The target is a PPC domain-containing protein from the Parcubacteria group.

Target sequence: MRVIHQSNNTHVLAWDRGEEVLLGFREYLARQNIRAGHLTGLGAAESLEIAFYNLATKEYERRKTNYDVEILSLVGNVALMEGAPVIHMHGTFGKRDFLAFGGHIFSIVAAGACEIHLTELDGIMQREYDESTGLNLLCGMR

Starting binder sequence: SEEDKKAIEMAEDLFNGGYSGKFTKEKAKKALKAAKKDPKKYPTAILLLKMAIKHMEEKEEAKKKQ

Here is the predicted structure of the unmutated complex.
């Protein structure tokens, strides 16, 4: 992972071919003490693990892919859970035949490149467990 | 062991926003113990789990002083 740009509250990060995106991204967030943020991204992936959350079963339905796709969009946020950074990111991907698919992201291995623009927010965002969904949701301000 | 692998997987899924469940100090300590058996493989998980455990313990100590 390479830091392409960093100023004030803006971070531009890039992953090269064969690099797993979320591992390096989590480490960067922790070392930079990033406690709240919004992210967007694009690029290409050679493999993915994505999911759909089934609210009835309270389980993720996971799928792995091992073929090249375009990363049409990455959208997500960064928040703290018990003081540690958590990435919540969804993506849309384009297949070679131009059909699109997407879901919650567990893993991305970059193909040509994967590029993320991270904007830090002031203050802290936190996640806490919500019994009704079974998910760790963003906490509202009081 | 298989329980060690599940504990580490829970922690990694959690930090990717993909864990459906309550994150407790007990689960965090179990995952940390498992990850420390192979620290070269799980350096990021160890880092994040230590941050979380420290935070939980600091919260508990603050409550004891009230």
């Amino acid at each position: 992972m390479r830091v392409i740009h960093q100023s004030n509250n803006t971070h531009v990060l890039a992953w090269d071919r064969g690099e797993e995106v979320l591992l390096g991204f989590r480490e960067y967030l922790a070392r930079q003490n990033i406690r709240a943020g919004h992210l967007t991204g694009l690029g290409a992936a050679e493999s993915l693990e994505i999911a759909f959350y089934n609210l009835a079963t309270k389980e993720y339905e996971r799928r792995k892919t091992n073929y090249d796709v375009e990363i049409l969009s990455l959208v997500g946020n960064v928040a703290l859970m018990e003081g540690a950074p958590v990435i919540h990111m969804h993506g849309t991907f384009g297949k070679r035949d131009f059909l699109a698919f997407g879901g919650h992201i567990f893993s991305i291995v970059a193909a040509g490149a994967c590029e993320i623009h991270l904007t830090e927010l002031d203050g802290i965002m936190q996640r806490e467990y919500d019994e009704s969904t079974g998910l760790n949701l963003l906490c509202g301000m009081r | 062991s298989e329980e060690d692998k599940k504990a580490i997987e829970m922690a990694e899924d959690l930090f990717n926003g993909g864990y459906s469940g309550k994150f407790t100090k007990e689960k965090a300590k179990k995952a940390l113990k498992a990850a420390k058996k192979d620290p070269k493989k799980y350096p990021t998980a160890i880092l994040l789990l230590k941050m979380a455990i420290k935070h939980m313990e600091e919260k508990e100590e603050a409550k004891k002083k009230q």

All structures here are predicted, and every binding outcome is computed from them rather than measured.

Step 1. Is predicted binding impaired by the swap L48->I in the binder's third helix?

Result: No, it is preserved. Leucine lies against the target's R26 and P85. Isoleucine keeps only P85, which the binder's M51 now also touches, so a differently branched hydrophobic side chain seems tolerable. The parent sequence, meaning the best design so far and the basis for each step, remains the starting binder.

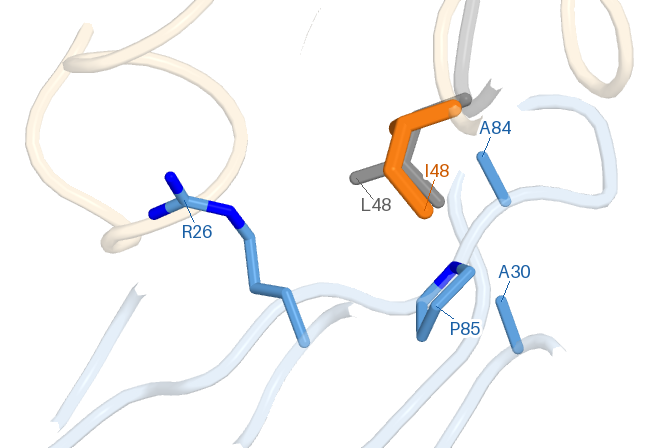
L48->I near target R26, A30, A84 and P85, with the old side chain in gray, the new one in orange and target residues in blue. Here and below, any dashes link polar atoms that lie close in one sampled model; the text goes by what most predictions agree on, which may be fewer bonds.

Step 2. How does predicted affinity change with F23->Y in the binder's loop, together with L48->W?

Result: It falls sharply. In the parent, F23 touches target M81, and L48 touches target R26 and P85. The variant cannot be placed reliably on the target, so there are no new contacts to interpret. The added hydroxyl, the bulky tryptophan or both could be responsible. Neither swap is kept.

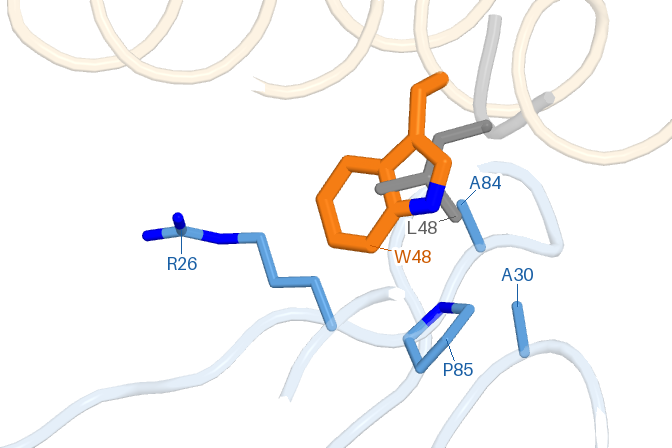
L48->W with target R26, A30, A84 and P85.

Step 3. Is A52->L, in the binder's third helix, a predicted help, a hindrance or neither?

Result: Neither, really. Alanine only grazes the target's E82 and A84. The larger leucine rests against E82, while binder F23 loses contact with target M81. There appears to be room at position 52, but leucine makes little of it, and the parent stands.

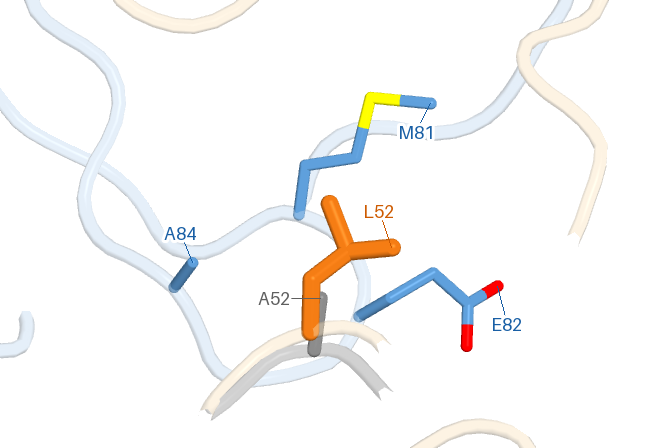
A52->L beside target M81, E82 and A84.

Step 4. Does the variant with Y19->D in the binder's loop hold the target more tightly in the model?

Result: Seemingly not; its grip loosens. Y19 makes a backbone hydrogen bond to target N136. Aspartate instead forms a salt bridge with target R127 and both touches and hydrogen-bonds to target Y60. However, the N136 bond disappears, as does the bond from binder S20 to the backbone of target K58. The new polar contacts may not repay the disturbance to the loop. Y19 stays.

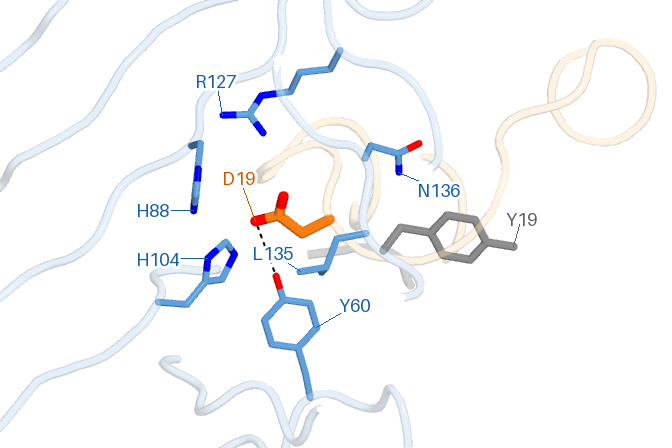
Y19->D among target Y60, H88, H104, R127, L135 and N136, with the old binder laid onto the new pose.

Step 5. Suppose the binder's loop takes the swap G18->A. What happens to predicted binding?

Result: It decreases. Glycine sits just within reach of target Y60, R62, H104 and F106. Alanine's methyl group presses against Y60, H104 and F106, and binder F23 parts from target M81. Added contact need not be favorable: the space may be too tight, or the loop may need a backbone shape that glycine adopts more easily. The swap is dropped.

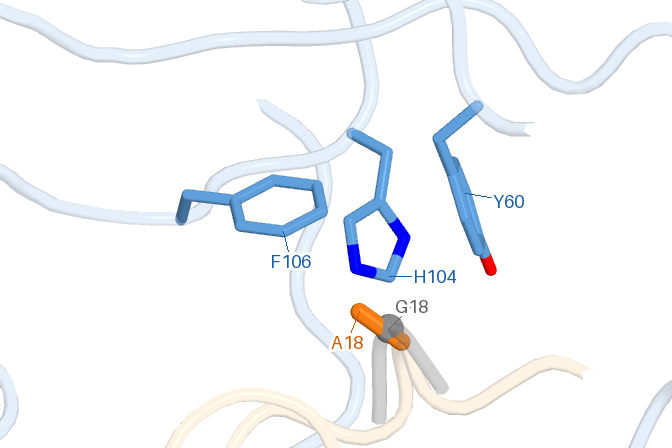
G18->A with target Y60, H104 and F106.

Step 6. What is the expected binding outcome of L48->F in the binder?

Result: Probably unchanged binding. Phenylalanine retains leucine's contacts with target R26 and P85 and extends to A30 and A84. The ring fits, but covering more of this patch brings no clear predicted benefit, which suggests that hydrophobic bulk is not what limits this position. The parent keeps L48.

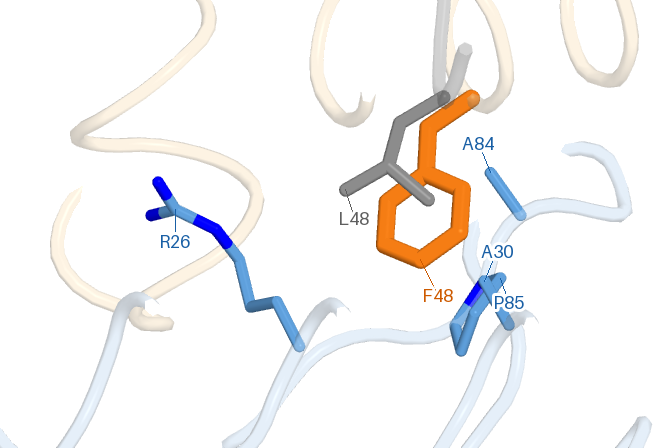
L48->F against target R26, A30, A84 and P85.

Step 7. Is predicted binding impaired by G18->V in the binder's loop?

Result: Yes, it is impaired. Like alanine, valine meets target Y60, H104 and F106, which glycine hardly reaches. Two backbone hydrogen bonds also go, from binder N16 to target H104 and from binder G17 to target Y60, along with F23's contact with target M81. Both replacements point to a site that suits having no side chain, and G18 is retained.

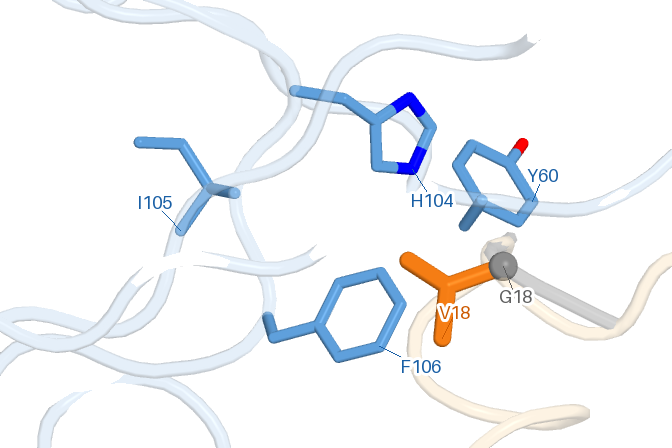
G18->V beside target Y60, H104, I105 and F106.

Step 8. Describe the change in predicted affinity from N16->Q, at the end of the binder's first helix.

Result: Predicted affinity holds steady. Asparagine touches target L22 and hydrogen-bonds with R26, H104 and F106. The longer glutamine trades all of this for contact with target L23. Nearby, binder F15 and G17 lose their backbone bonds to target I87, and G17 its bond to Y60. New hydrogen bonds link binder F15, G17 and Y19 to target R26, H104 and H88, respectively. One network seems to compensate for the other, and the parent is unchanged.

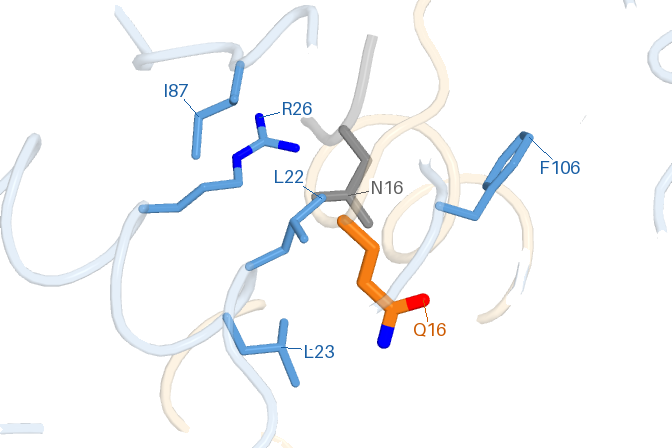
N16->Q among target L22, L23, R26, I87 and F106.

Step 9. What is the verdict on F15->R in the binder's first helix: a help, a hindrance or neither?

Result: A predicted hindrance. Phenylalanine lies against target R26 and A84 and pairs its backbone with I87. Arginine still touches R26 and makes a backbone hydrogen bond to it, but gives up A84 and I87. Binder N16 also loses its bonds to target R26 and H104, and S20 its bond to K58. A positive charge beside a target arginine is plausibly a poor substitute for a nonpolar ring, and F15 stays.

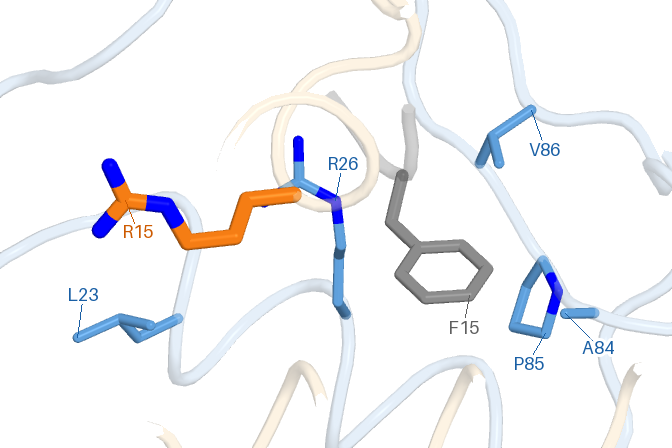
F15->R near target L23, R26, A84, P85 and V86.

Step 10. Is a binder carrying both F23->Y and L48->I predicted to hold on more tightly?

Result: Seemingly not; its grip loosens greatly. No trustworthy binding arrangement emerges, so the fate of F23's contact with target M81, and of position 48's with R26 and P85, is unknown. L48->I alone is tolerated in step 1, which points to F23->Y, the swap shared with step 2. The parent's contacts do not reveal why a hydroxyl would cost so much. Both swaps are discarded.

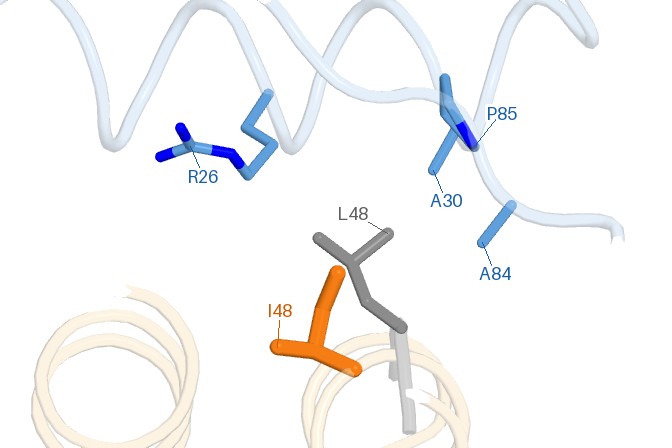
L48->I with target R26, A30, A84 and P85.

Step 11. If A52->M is introduced into the binder's third helix, what happens to predicted binding?

Result: It increases. Methionine settles against both E82 and A84 of the target, which alanine only brushes, and binder H55 gains a hydrogen bond to E82. This comes despite binder F15 and M51 leaving target A84, and F23 leaving M81. A flexible, unbranched side chain may follow this surface better than leucine, which reaches only E82. The variant becomes the parent sequence.

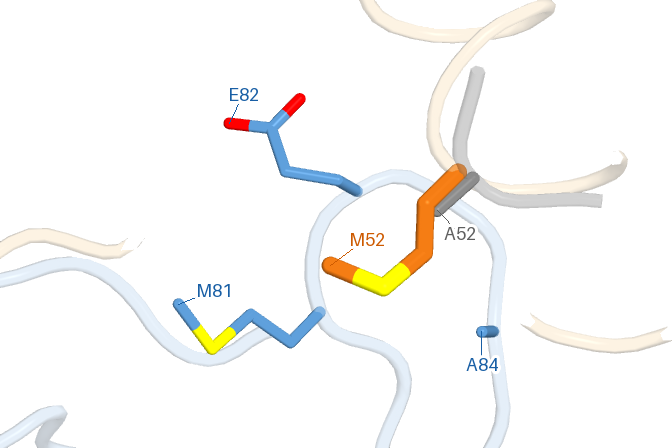
A52->M beside target M81, E82 and A84.

Step 12. What binding outcome is expected from E12->M in the binder's first helix, combined with M52->H?

Result: Probably much diminished binding. Position 12 makes only glancing contact with target R26 either way. Histidine at 52 keeps target E82 and hydrogen-bonds to the backbone of M81, but loses A84. Among other shifts, binder F15 and T44 leave target R26, and G21 loses its bond to N136. Removing a negative charge near R26 could hurt, as could a rigid polar ring at 52; this step cannot separate the two. The parent keeps E12 and M52.

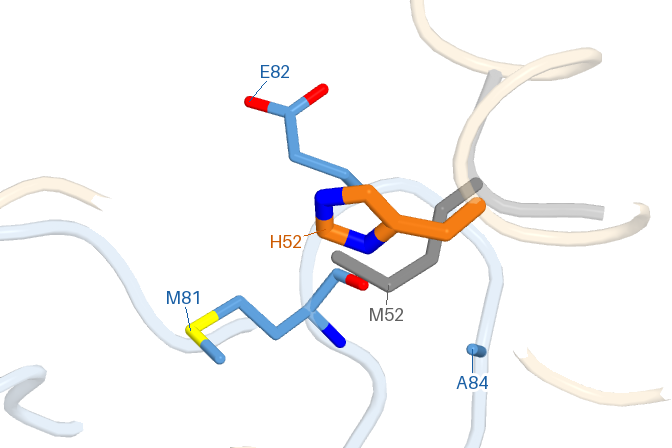
M52->H near target M81, E82 and A84.

Step 13. Is predicted binding impaired by D13->E in the binder's first helix, along with S20->D in its loop?

Result: Yes, severely. Glutamate preserves D13's salt bridge with target R62 but not its contact with F106. Serine at 20 touches target Y53 and hydrogen-bonds to the backbone of K58, whereas aspartate does neither and lies against Y60. Binder N16 also loses its bond to target H104. Both sites may depend on exact side-chain size, though the blame cannot be divided. Neither swap is carried forward.

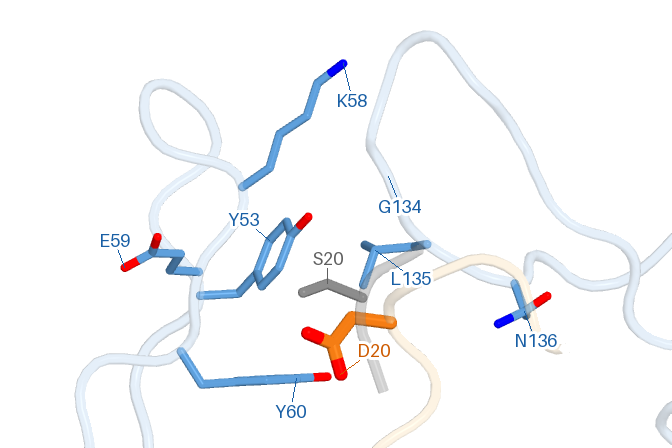
S20->D among target Y53, K58, E59, Y60, G134, L135 and N136.

Step 14. How does predicted affinity respond to the binder swap D13->L?

Result: It falls. Leucine maintains contact with target F106 but cannot form aspartate's salt bridge with R62. Binder E9 pairs with R62 instead, apparently without making up the difference. This suggests that the negative charge is useful at position 13 itself, and D13 remains.

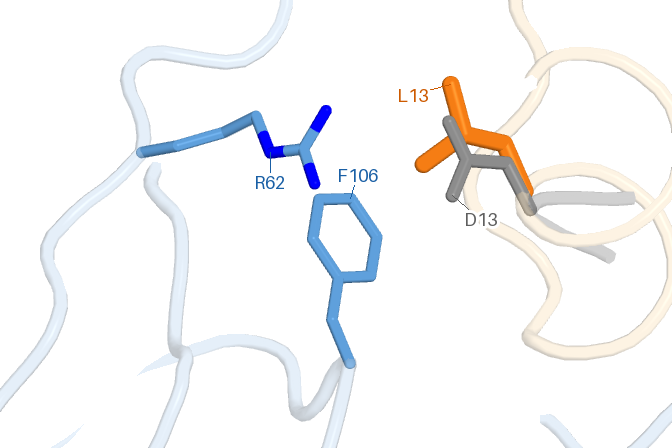
D13->L with target R62 and F106.

Step 15. Are T44->V and H55->N, made together in the binder's third helix, a help, a hindrance or neither?

Result: A predicted help. In the current parent, T44 touches target R26 and E27. Valine, which has a methyl in place of threonine's hydroxyl, touches L23 and E27. Asparagine at 55 keeps histidine's hydrogen bond to target E82 and its contacts with E82 and G83, while binder M51 regains target A84. A nonpolar group may suit L23, and a compact amide may suit E82, but neither swap is tested alone. Both join M52 in the new parent.

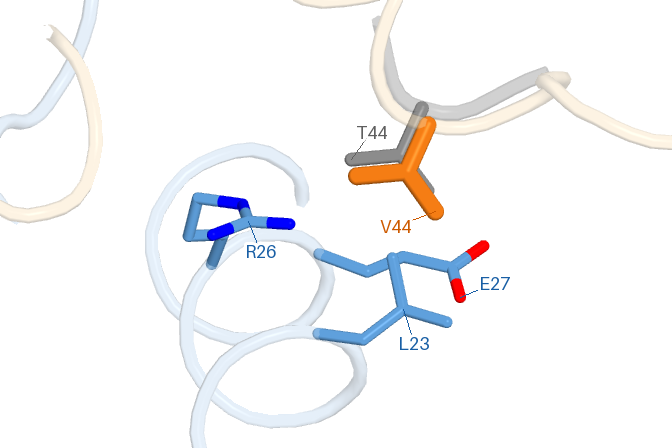
T44->V beside target L23, R26 and E27.

Step 16. Does the binder with L48->N hold the target more tightly in the model?

Result: Seemingly yes. Leucine's packing against target R26 and P85 gives way to a hydrogen bond from asparagine to R26. Around it, binder E12 gains a salt bridge with R26, V44 comes into contact with R26, and F15 returns to target A84. A small polar partner may accommodate the arginine better than a hydrophobic one, although isoleucine and phenylalanine are tested only in the earlier parent. The swap is kept.

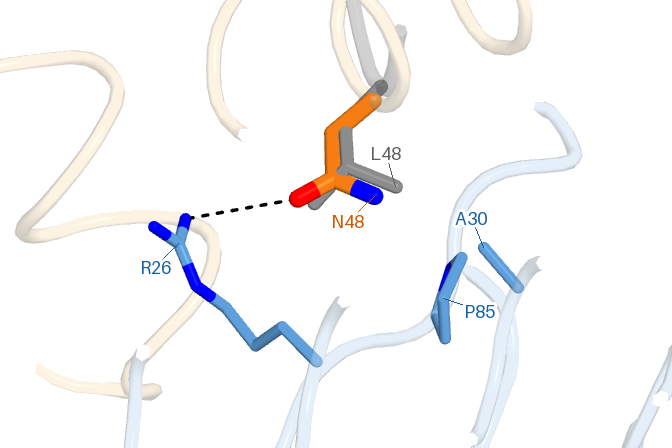
L48->N with target R26, A30 and P85.

The best design overall carries T44->V, L48->N, A52->M and H55->N. Its predicted binding is far better than that of the starting binder, and its interface is modelled with confidence.

Final binder sequence: SEEDKKAIEMAEDLFNGGYSGKFTKEKAKKALKAAKKDPKKYPVAILNLKMMIKNMEEKEEAKKKQ

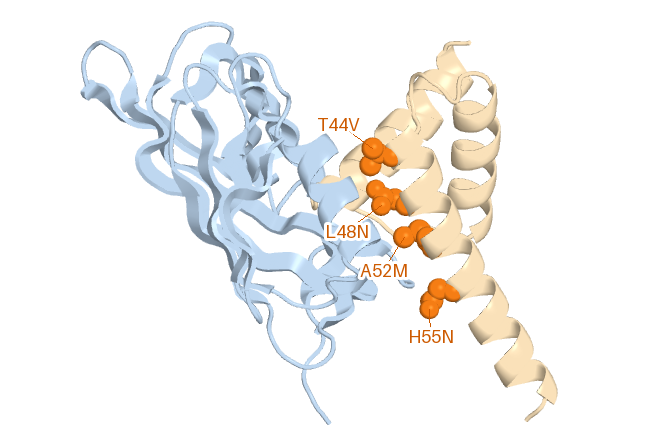
The final complex, with the target in pale blue, the binder in pale orange and the side chains that differ from the start as orange spheres.

The predictions favor preserving the end of the binder's first helix and the following loop, where F15 through G21 form a largely backbone-based hydrogen-bond network with target K58, Y60, I87, H104, F106, G134 and N136. They favor aspartate at 13 facing target R62, a nonpolar ring at 15, glycine at 18, and retaining Y19, S20 and F23. Position 16 accepts either asparagine or glutamine.

Along the third helix, they favor a small hydrogen-bonding side chain at 48, which joins binder E12 in engaging target R26, and a flexible nonpolar one at 52, across target M81, E82 and A84. Valine at 44 and asparagine at 55 are supported as a pair. Binder M51 covers target A30, A84 and P85, and K59 forms a salt bridge with E82.

The predictions argue against alanine or valine at 18, a positive charge at 15, aspartate at 19, leucine at 13 and, by inference, tyrosine at 23. The pairs E12->M with M52->H and D13->E with S20->D are also disfavored.